User: The target is a HicB family protein from Rickettsiales.

Target sequence: MFNYTRGKIMKKSKNILEYRDYIAELSLDLEDNIIVGKVINTTDIISFHGKTLDEAKQAFRDVLDTYIEVAEKEGIELARPYSGKFNLRITPTLHRKLTVLAKKQNKSLNECTEELIASGLKTYLNSHNEYI

Starting minibinder: QSEASAYFGSLFRRNPDQLRKFVIVLLQILALFKQPETYTRRQFRRLFRRHAREFPDNPVMQEFLEYAAANLDELISDVEILRRIIREALRELQ

Predicted complex (target, then binder):
Amino acid sequence: MFNYTRGKIMKKSKNILEYRDYIAELSLDLEDNIIVGKVINTTDIISFHGKTLDEAKQAFRDVLDTYIEVAEKEGIELARPYSGKFNLRITPTLHRKLTVLAKKQNKSLNECTEELIASGLKTYLNSHNEYI
Amino acid sequence: QSEASAYFGSLFRRNPDQLRKFVIVLLQILALFKQPETYTRRQFRRLFRRHAREFPDNPVMQEFLEYAAANLDELISDVEILRRIIREALRELQ
């Protein structure tokens, strides 16, 4: 399915867990009949699994508690969770253009900017054969 | 046990650049063994393979996953085997 990304019925439901500032996205593995979780806001690859939602939630907590506890005790540098907040400084011309576009779309500046960043990242990574 | 730790110790020394990612994955596997009754042996092996796909060019990971598949019952019944392997890898990271 392509051509439909703006709030259509095909918009992905939010299956998000949060624990200790880490955010995980849940999905189904139908072959193994389990719920799979992946942490999405760190550069370390962290996943977990559960046969039920409650078990997946507990697995998420267990994995992160283990990850953090061992890292603290053994002196491993953790891949910190990214909050999605950072300071951005852009040219006055871009600031004006973003503000005008956001108003045209009846969106906040943050919403409009986030959509453009996501689109630009997708385009750049695809044309350079890169994955992140 | 201590034999597994010695074997992996040699492997870790030959592959120091891959140990951080290996340790991170092993911590996730260690957390699974807090609830060993949740999964069948087949499901554990599939979970190990899922982790391996994230690191196809990591010989430390690949060797561990072969070991874990062959020794799953021992790992489930004695989680200290896995903890010792993790400690050996951490020693080499320092």
């Amino acid at each position: 399915m392509f051509n439909y990304t703006r709030g259509k019925i095909m918009k992905k439901s939010k299956n998000i867990l949060e624990y200790r500032d880490y955010i995980a996205e849940l999905s189904l593995d139908l072959e193994d009949n389990i719920i799979v979780g992946k942490v999405i806001n760190t550069t370390d690859i962290i996943s977990f699994h559960g046969k039920t939602l409650d078990e997946a939630k507990q697995a998420f907590r267990d994995v992160l508690d283990t990850y953090i506890e061992v890292a603290e005790k053994e002196g491993i540098e953790l891949a910190r969770p990214y909050s999605g907040k950072f300071n951005l400084r852009i040219t006055p011309t871009l600031h004006r253009k973003l503000t005008v576009l956001a108003k045209k779309q009846n969106k906040s500046l943050n919403e409009c900017t986030e959509e453009l960043i996501a689109s630009g990242l997708k385009t750049y990574l695809n044309s350079h054969n890169e994955y992140i | 046990q201590s034999e597994a730790s010695a074997y992996f110790g040699s492997l870790f020394r030959r592959n120091p650049d891959q140990l951080r990612k290996f340790v991170i994955v092993l911590l996730q596997i260690l957390a699974l063994f807090k609830q060993p009754e949740t999964y069948t042996r087949r499901q554990f092996r599939r979970l190990f393979r899922r982790h391996a796909r994230e690191f196809p060019d990591n010989p430390v990971m690949q060797e561990f996953l072969e070991y874990a598949a062959a020794n799953l019952d021992e790992l489930i019944s004695d989680v200290e085997i896995l903890r010792r392997i993790i400690r050996e890898a951490l020693r080499e990271l320092q």

Expert: All structures and outcomes here come from a prediction model, with no binding measurements behind them.

User: The first trial is L90V. In the binder's helix 5, L90 rests against the target's E74 and I76. What happens?

Expert: This mutation is expected to help, and the design becomes the template, the running best on which new mutations are made. V90 keeps the same partners, so the contacts don't explain the gain.

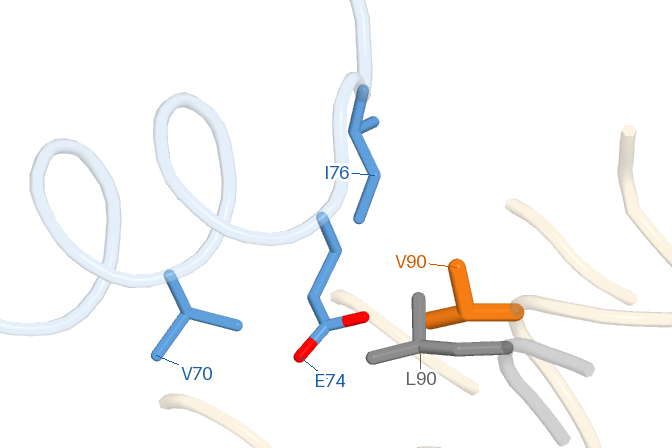
L90V beside the target's V70, E74 and I76, with the old side chain gray, the new one orange and target residues blue. Only one of the repeated predictions is pictured each time, with dashes for its possible hydrogen bonds; the discussion ignores those that don't recur across predictions.

User: What about F55Y/Q94R? Both are binder loop positions: F55 lies against the target's I45, and Q94 grazes its E74.

Expert: The calculation disfavors the pair, so the template stands. Y55 still meets I45 and R94 hydrogen-bonds to the E74 backbone, but the binder's K34 loses a salt bridge to the target's E69. New contacts elsewhere apparently don't compensate.

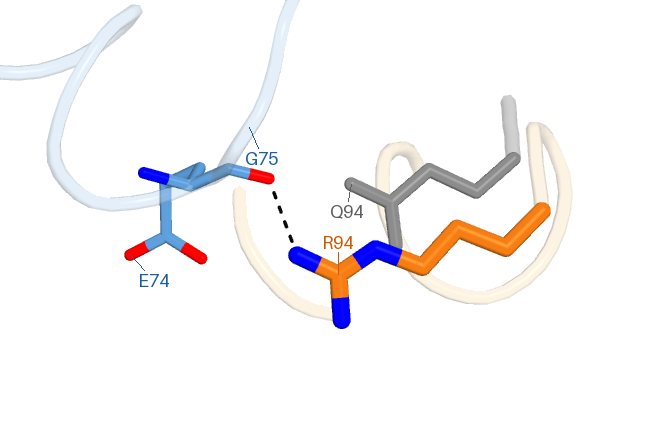
Q94R with the target's E74 and G75.

User: And Q94R alone, replacing that light touch on the target's E74?

Expert: It is expected to hurt and is dropped. R94 only brushes E74, as glutamine did, leaving no clear cause. It may account for the pair's result.

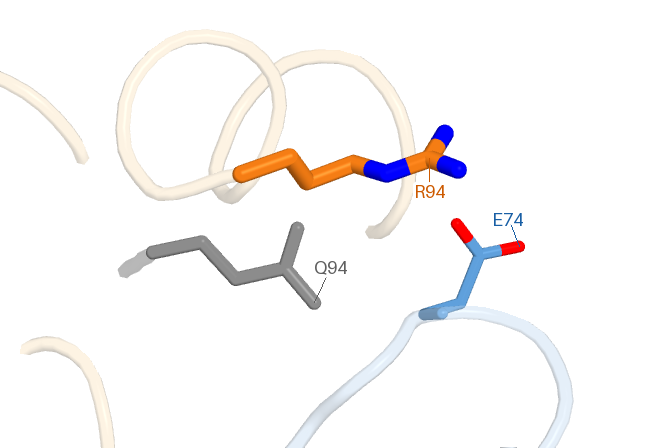
Q94R near the target's E74, with the old binder overlaid on the new pose.

User: How does F55R fare, where phenylalanine sits against the target's I45?

Expert: It is disfavored by the calculation, and F55 stays. Arginine still reaches I45, but a flexible, charged side chain probably suits that nonpolar partner less than a ring does.

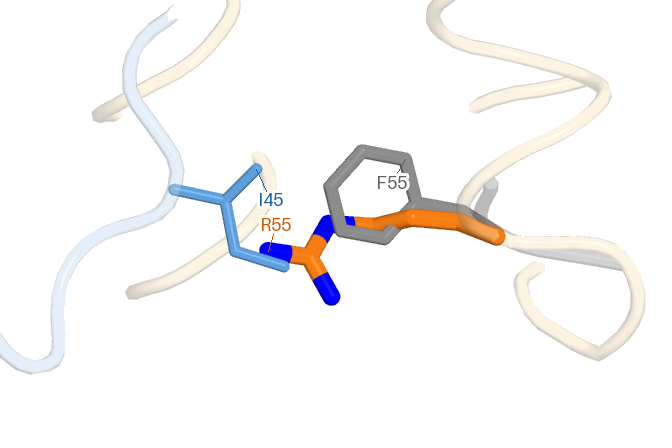
F55R with the target's I45.

User: Next is R20Y/Q43A/Q94H. R20, in helix 2, forms a salt bridge with the target's D44 and a hydrogen bond to its E77 backbone. Q43, in helix 3, skims the target's H49 and K51, and Q94 its E74.

Expert: The calculation strongly disfavors this set, and it is discarded. The binder settles differently. Y20 hydrogen-bonds to D44 and the E77 backbone and touches the target's I76, A43 only skims H49, and H94 bonds to the E74 backbone. Losing the charge pair with D44 may matter, though no mutation is isolated.

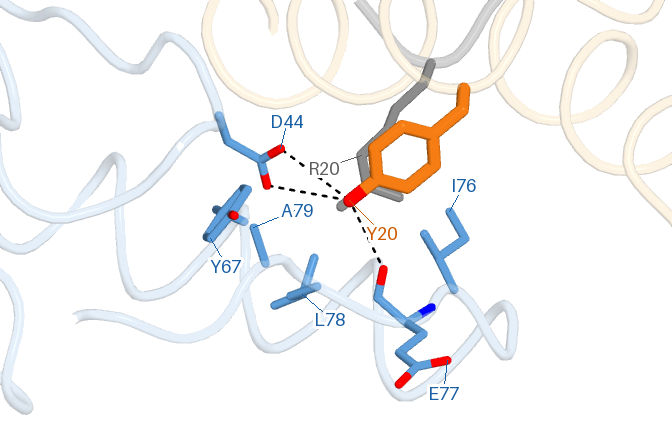
R20Y among the target's D44, Y67, I76 and E77.

User: What of R20M/L30I? Besides R20, with its bonds to the target's D44 and E77, this changes L30, which leans on the target's T66 from helix 2.

Expert: These are expected to hurt badly, and neither is kept. The binder again moves. M20 meets the target's I76 but makes neither polar contact, and I30 hardly reaches T66. Both R20 replacements remove the D44 salt bridge, suggesting that it anchors the pose, though both come with other mutations.

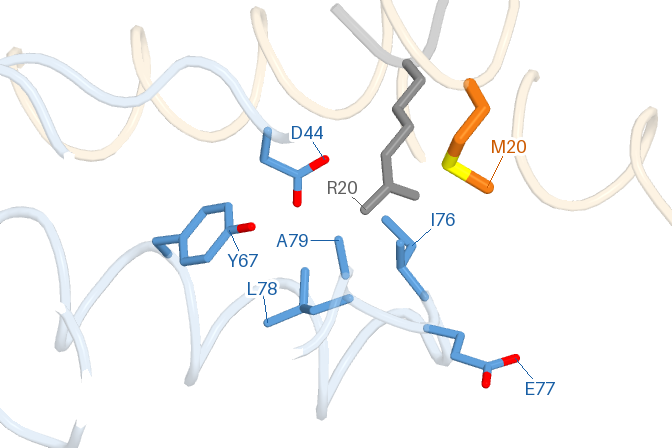
R20M among the target's D44, Y67, I76 and E77.

User: Now Q43N/F55Y. Q43 is in faint contact with the target's H49 and K51, and F55 covers its I45.

Expert: The pair is favored by the calculation and gives the new template. N43 lies against H49 and hydrogen-bonds to it, while Y55 stays on I45. The binder's R50 also gains contact with the target's S47 and F48, including a hydrogen bond to S47. A closer fit along this strand is a plausible reason, but the credit is shared.

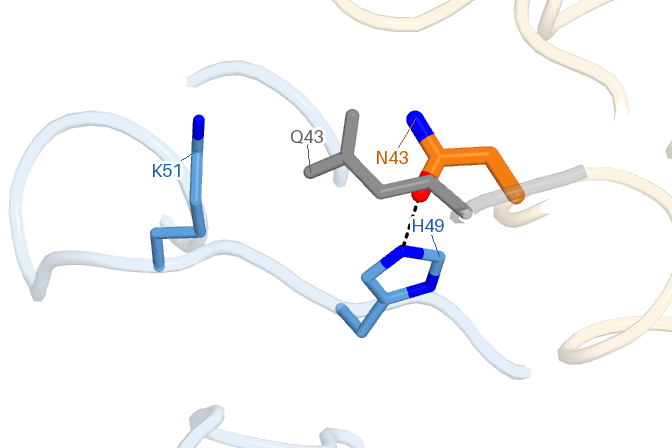
Q43N with the target's H49 and K51.

User: What does I86V do? I86, in helix 5, just reaches the target's V70.

Expert: It is expected to make little difference, and the template keeps I86. V86 is equally marginal to V70, so the missing methyl group probably contributes little.

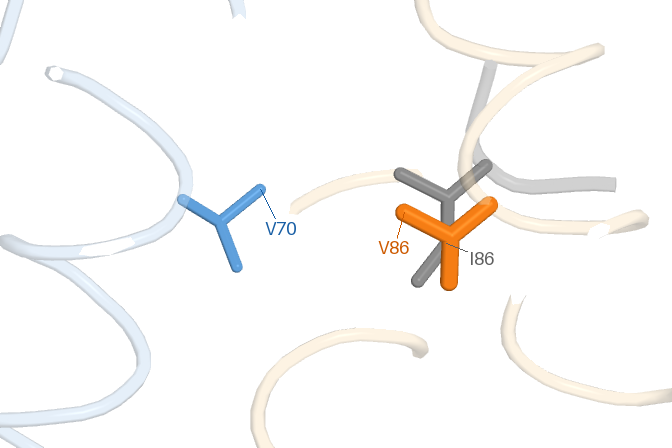
I86V near the target's V70.

User: And R49E? In helix 3, R49 forms a salt bridge with the target's D32.

Expert: This is strongly disfavored, so R49 remains. E49 has no lasting contact with the target, and the binder's R50 loses its packing with the target's S47 and F48 and its hydrogen bond to H49. An acid facing D32 is likely repelled, unsettling its neighbor too.

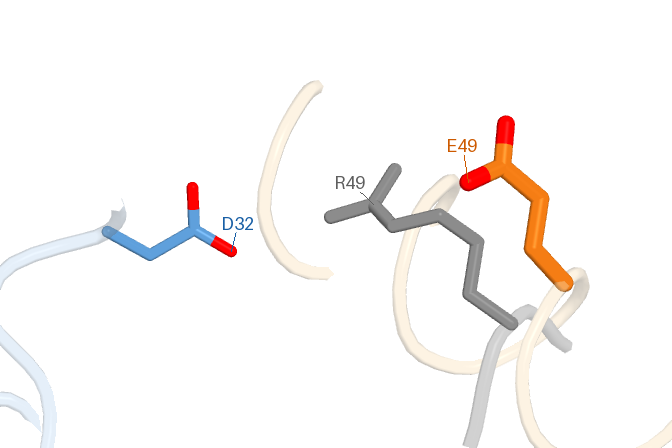
R49E with the target's D32.

User: Consider I24N/K34N/R50F. In helix 2, I24 contacts the target's D44 and Y67, while K34 contacts its D62, hydrogen-bonds to T66 and pairs with E69. In helix 3, R50 spans the target's V36, S47, F48 and H49, hydrogen-bonding to S47 and H49.

Expert: Together they are expected to hurt, and the template is unchanged. N24 keeps D44 and bonds to the target's I45 backbone but gives up Y67. N34 merely grazes T66. F50 lies against the target's K38, I45 and S47 without arginine's hydrogen bonds. Any of these losses could contribute.

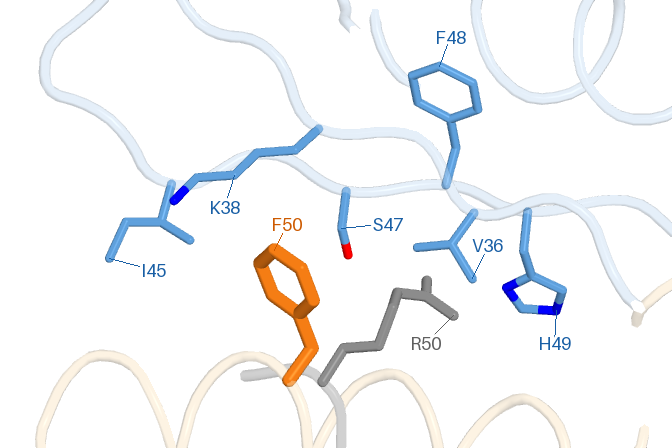
R50F with the target's V36, K38, I45, S47, F48 and H49.

User: How about A31P/Y55L? A31, in helix 2, nestles against the target's V63 and T66, and Y55 against its I45.

Expert: The calculation disfavors them heavily, and both are dropped. P31 retains only T66, L55 scarcely reaches I45, and the binder's N43 loses its hydrogen bond to the target's H49. Proline may distort the helix, and leucine may cover I45 poorly, but the effects can't be separated.

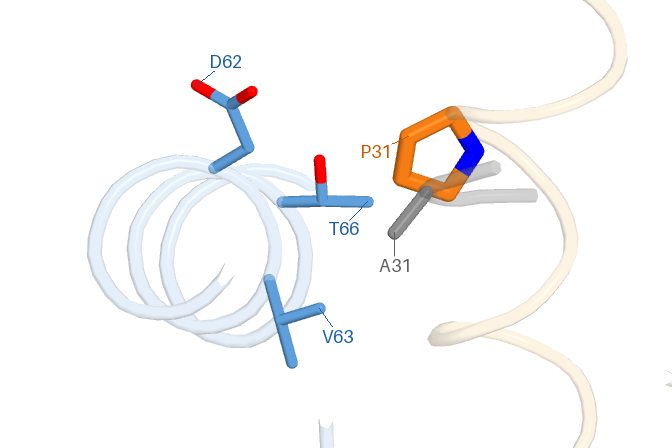
A31P with the target's D62, V63 and T66.

User: What if that alanine beside the target's V63 and T66 changes alone, as A31E?

Expert: A31E is expected to hurt severely, so alanine stays. The model cannot place this binder reliably, leaving no contacts to interpret. Plausibly the spot is too tight for glutamate, whose charge would also sit near the target's D62.

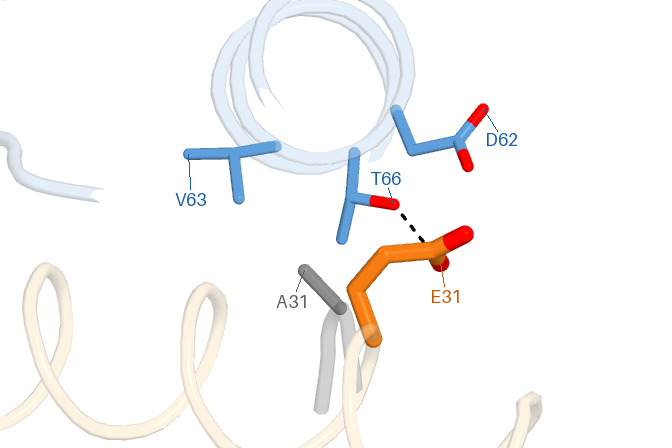
A31E with the target's D62, V63 and T66.

User: Then R50S, at the arginine that stretches across the target's V36 and S47 through H49?

Expert: The calculation disfavors it, and R50 is retained. S50 makes only a glancing contact with S47. Serine is probably too short to supply arginine's packing and hydrogen bonds.

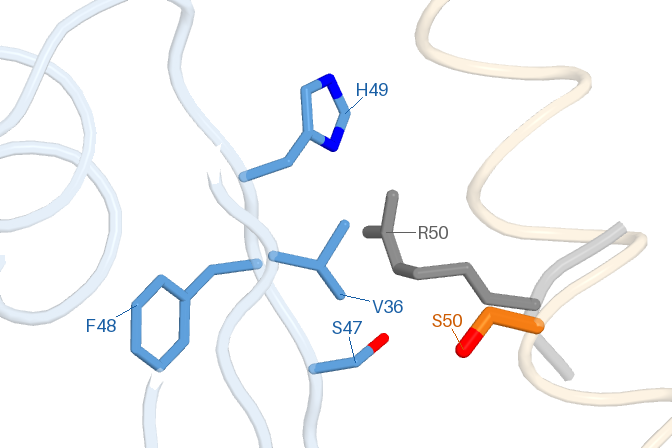
R50S with the target's V36, S47, F48 and H49.

User: What about R46L? R46, in helix 3, has a salt bridge to the target's D32 and rests on its I34 and H49.

Expert: This is expected to help, and L46 enters the template. Leucine gives up the salt bridge but fits against all three residues. The binder's R42 gains a hydrogen bond to the D32 backbone, and its R53 a salt bridge to the target's D29. Leucine likely suits the nonpolar I34, while nearby arginines serve the acids.

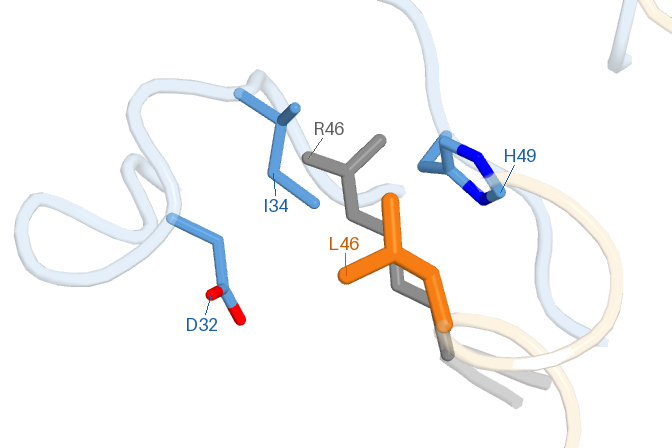
R46L with the target's D32, I34 and H49.

User: Next comes L27I/E54L/V79E. L27, in helix 2, contacts the target's Y67 and V70. E54, in helix 3, lies against its K38 and I45, with a salt bridge to K38. V79, in helix 5, has no regular target partner.

Expert: The set is favored by the calculation and becomes the template. I27 adds the target's T66, L54 keeps both partners without the salt bridge, and E79 stays clear of the target. The binder's R83 now pairs with the target's E69 in place of the binder's K34, and some hydrogen bonds elsewhere disappear. Better nonpolar packing may explain the gain, but no single mutation can be credited.

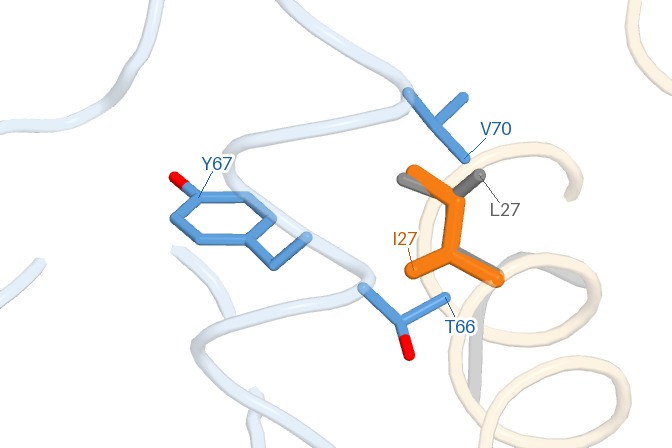
L27I with the target's T66, Y67 and V70.

User: And V23P/L46P/R50L? V23, in helix 2, brushes the target's I76. L46 meets its D32, I34 and H49, and R50 covers its V36 and S47 through H49.

Expert: These are expected to hurt greatly, and the template holds. P23 still brushes I76, P46 loses D32, and L50 keeps only V36. Prolines inside helices and the loss of R50's hydrogen bonds are both likely costs, which new contacts elsewhere don't appear to offset.

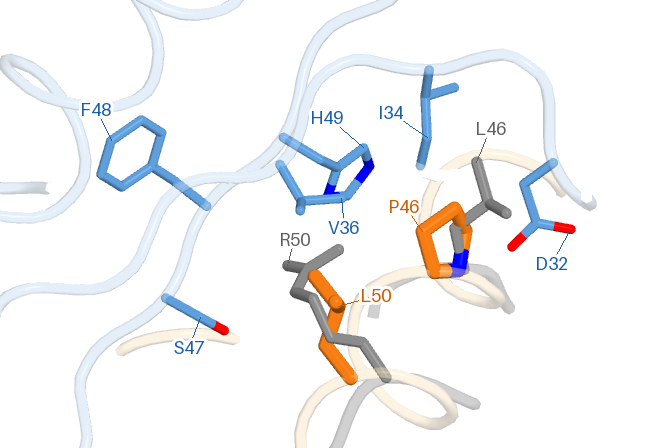
R50L and L46P with the target's D32, I34, V36, S47, F48 and H49.

User: Which design is best overall, and what does this target want?

Expert: The best carries L27I/Q43N/R46L/E54L/F55Y/V79E/L90V. The calculation favors it far above the start and predicts its interface with confidence.

Final sequence: QSEASAYFGSLFRRNPDQLRKFVIVLIQILALFKQPETYTRRNFRLLFRRHARLYPDNPVMQEFLEYAAANLDELISDEEILRRIIREAVRELQ

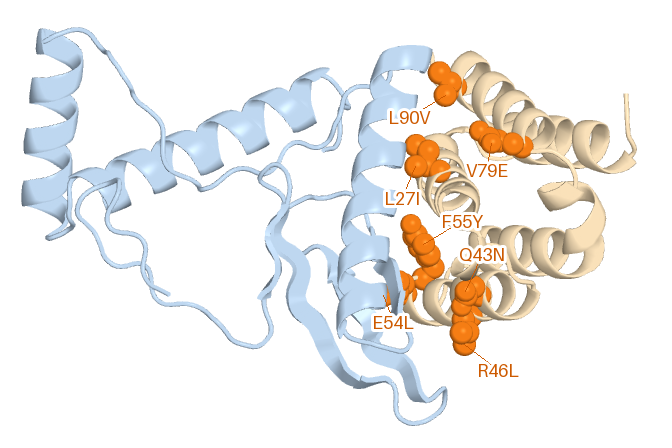
The final complex, with the target pale blue, the binder pale orange and side chains that differ from the start as orange spheres.

Along binder helix 2, the predictions favor arginine at 20 for the target's D44, nonpolar residues at 24 and 27 for its Y67 and V70, and a small alanine at 31 against its V63 and T66. The binder's Q28, never varied, hydrogen-bonds to the target's backbone at I45 and S47.

Along helix 3, they favor arginine at 49 for the target's D32, arginine at 50 for packing and hydrogen bonds along its S47 to H49 strand, and leucine at 46 against its I34. Asparagine at 43 for the target's H49, and leucine at 54 and tyrosine at 55 for its I45, have support only in combinations. In helix 5, valine at 90 suits the target's E74 and I76.

The predictions argue against acids at binder positions 31 and 49, a short side chain at 50, and arginine at 55 or 94. Less directly, they also argue against replacing R20 or putting proline in the contacting helices.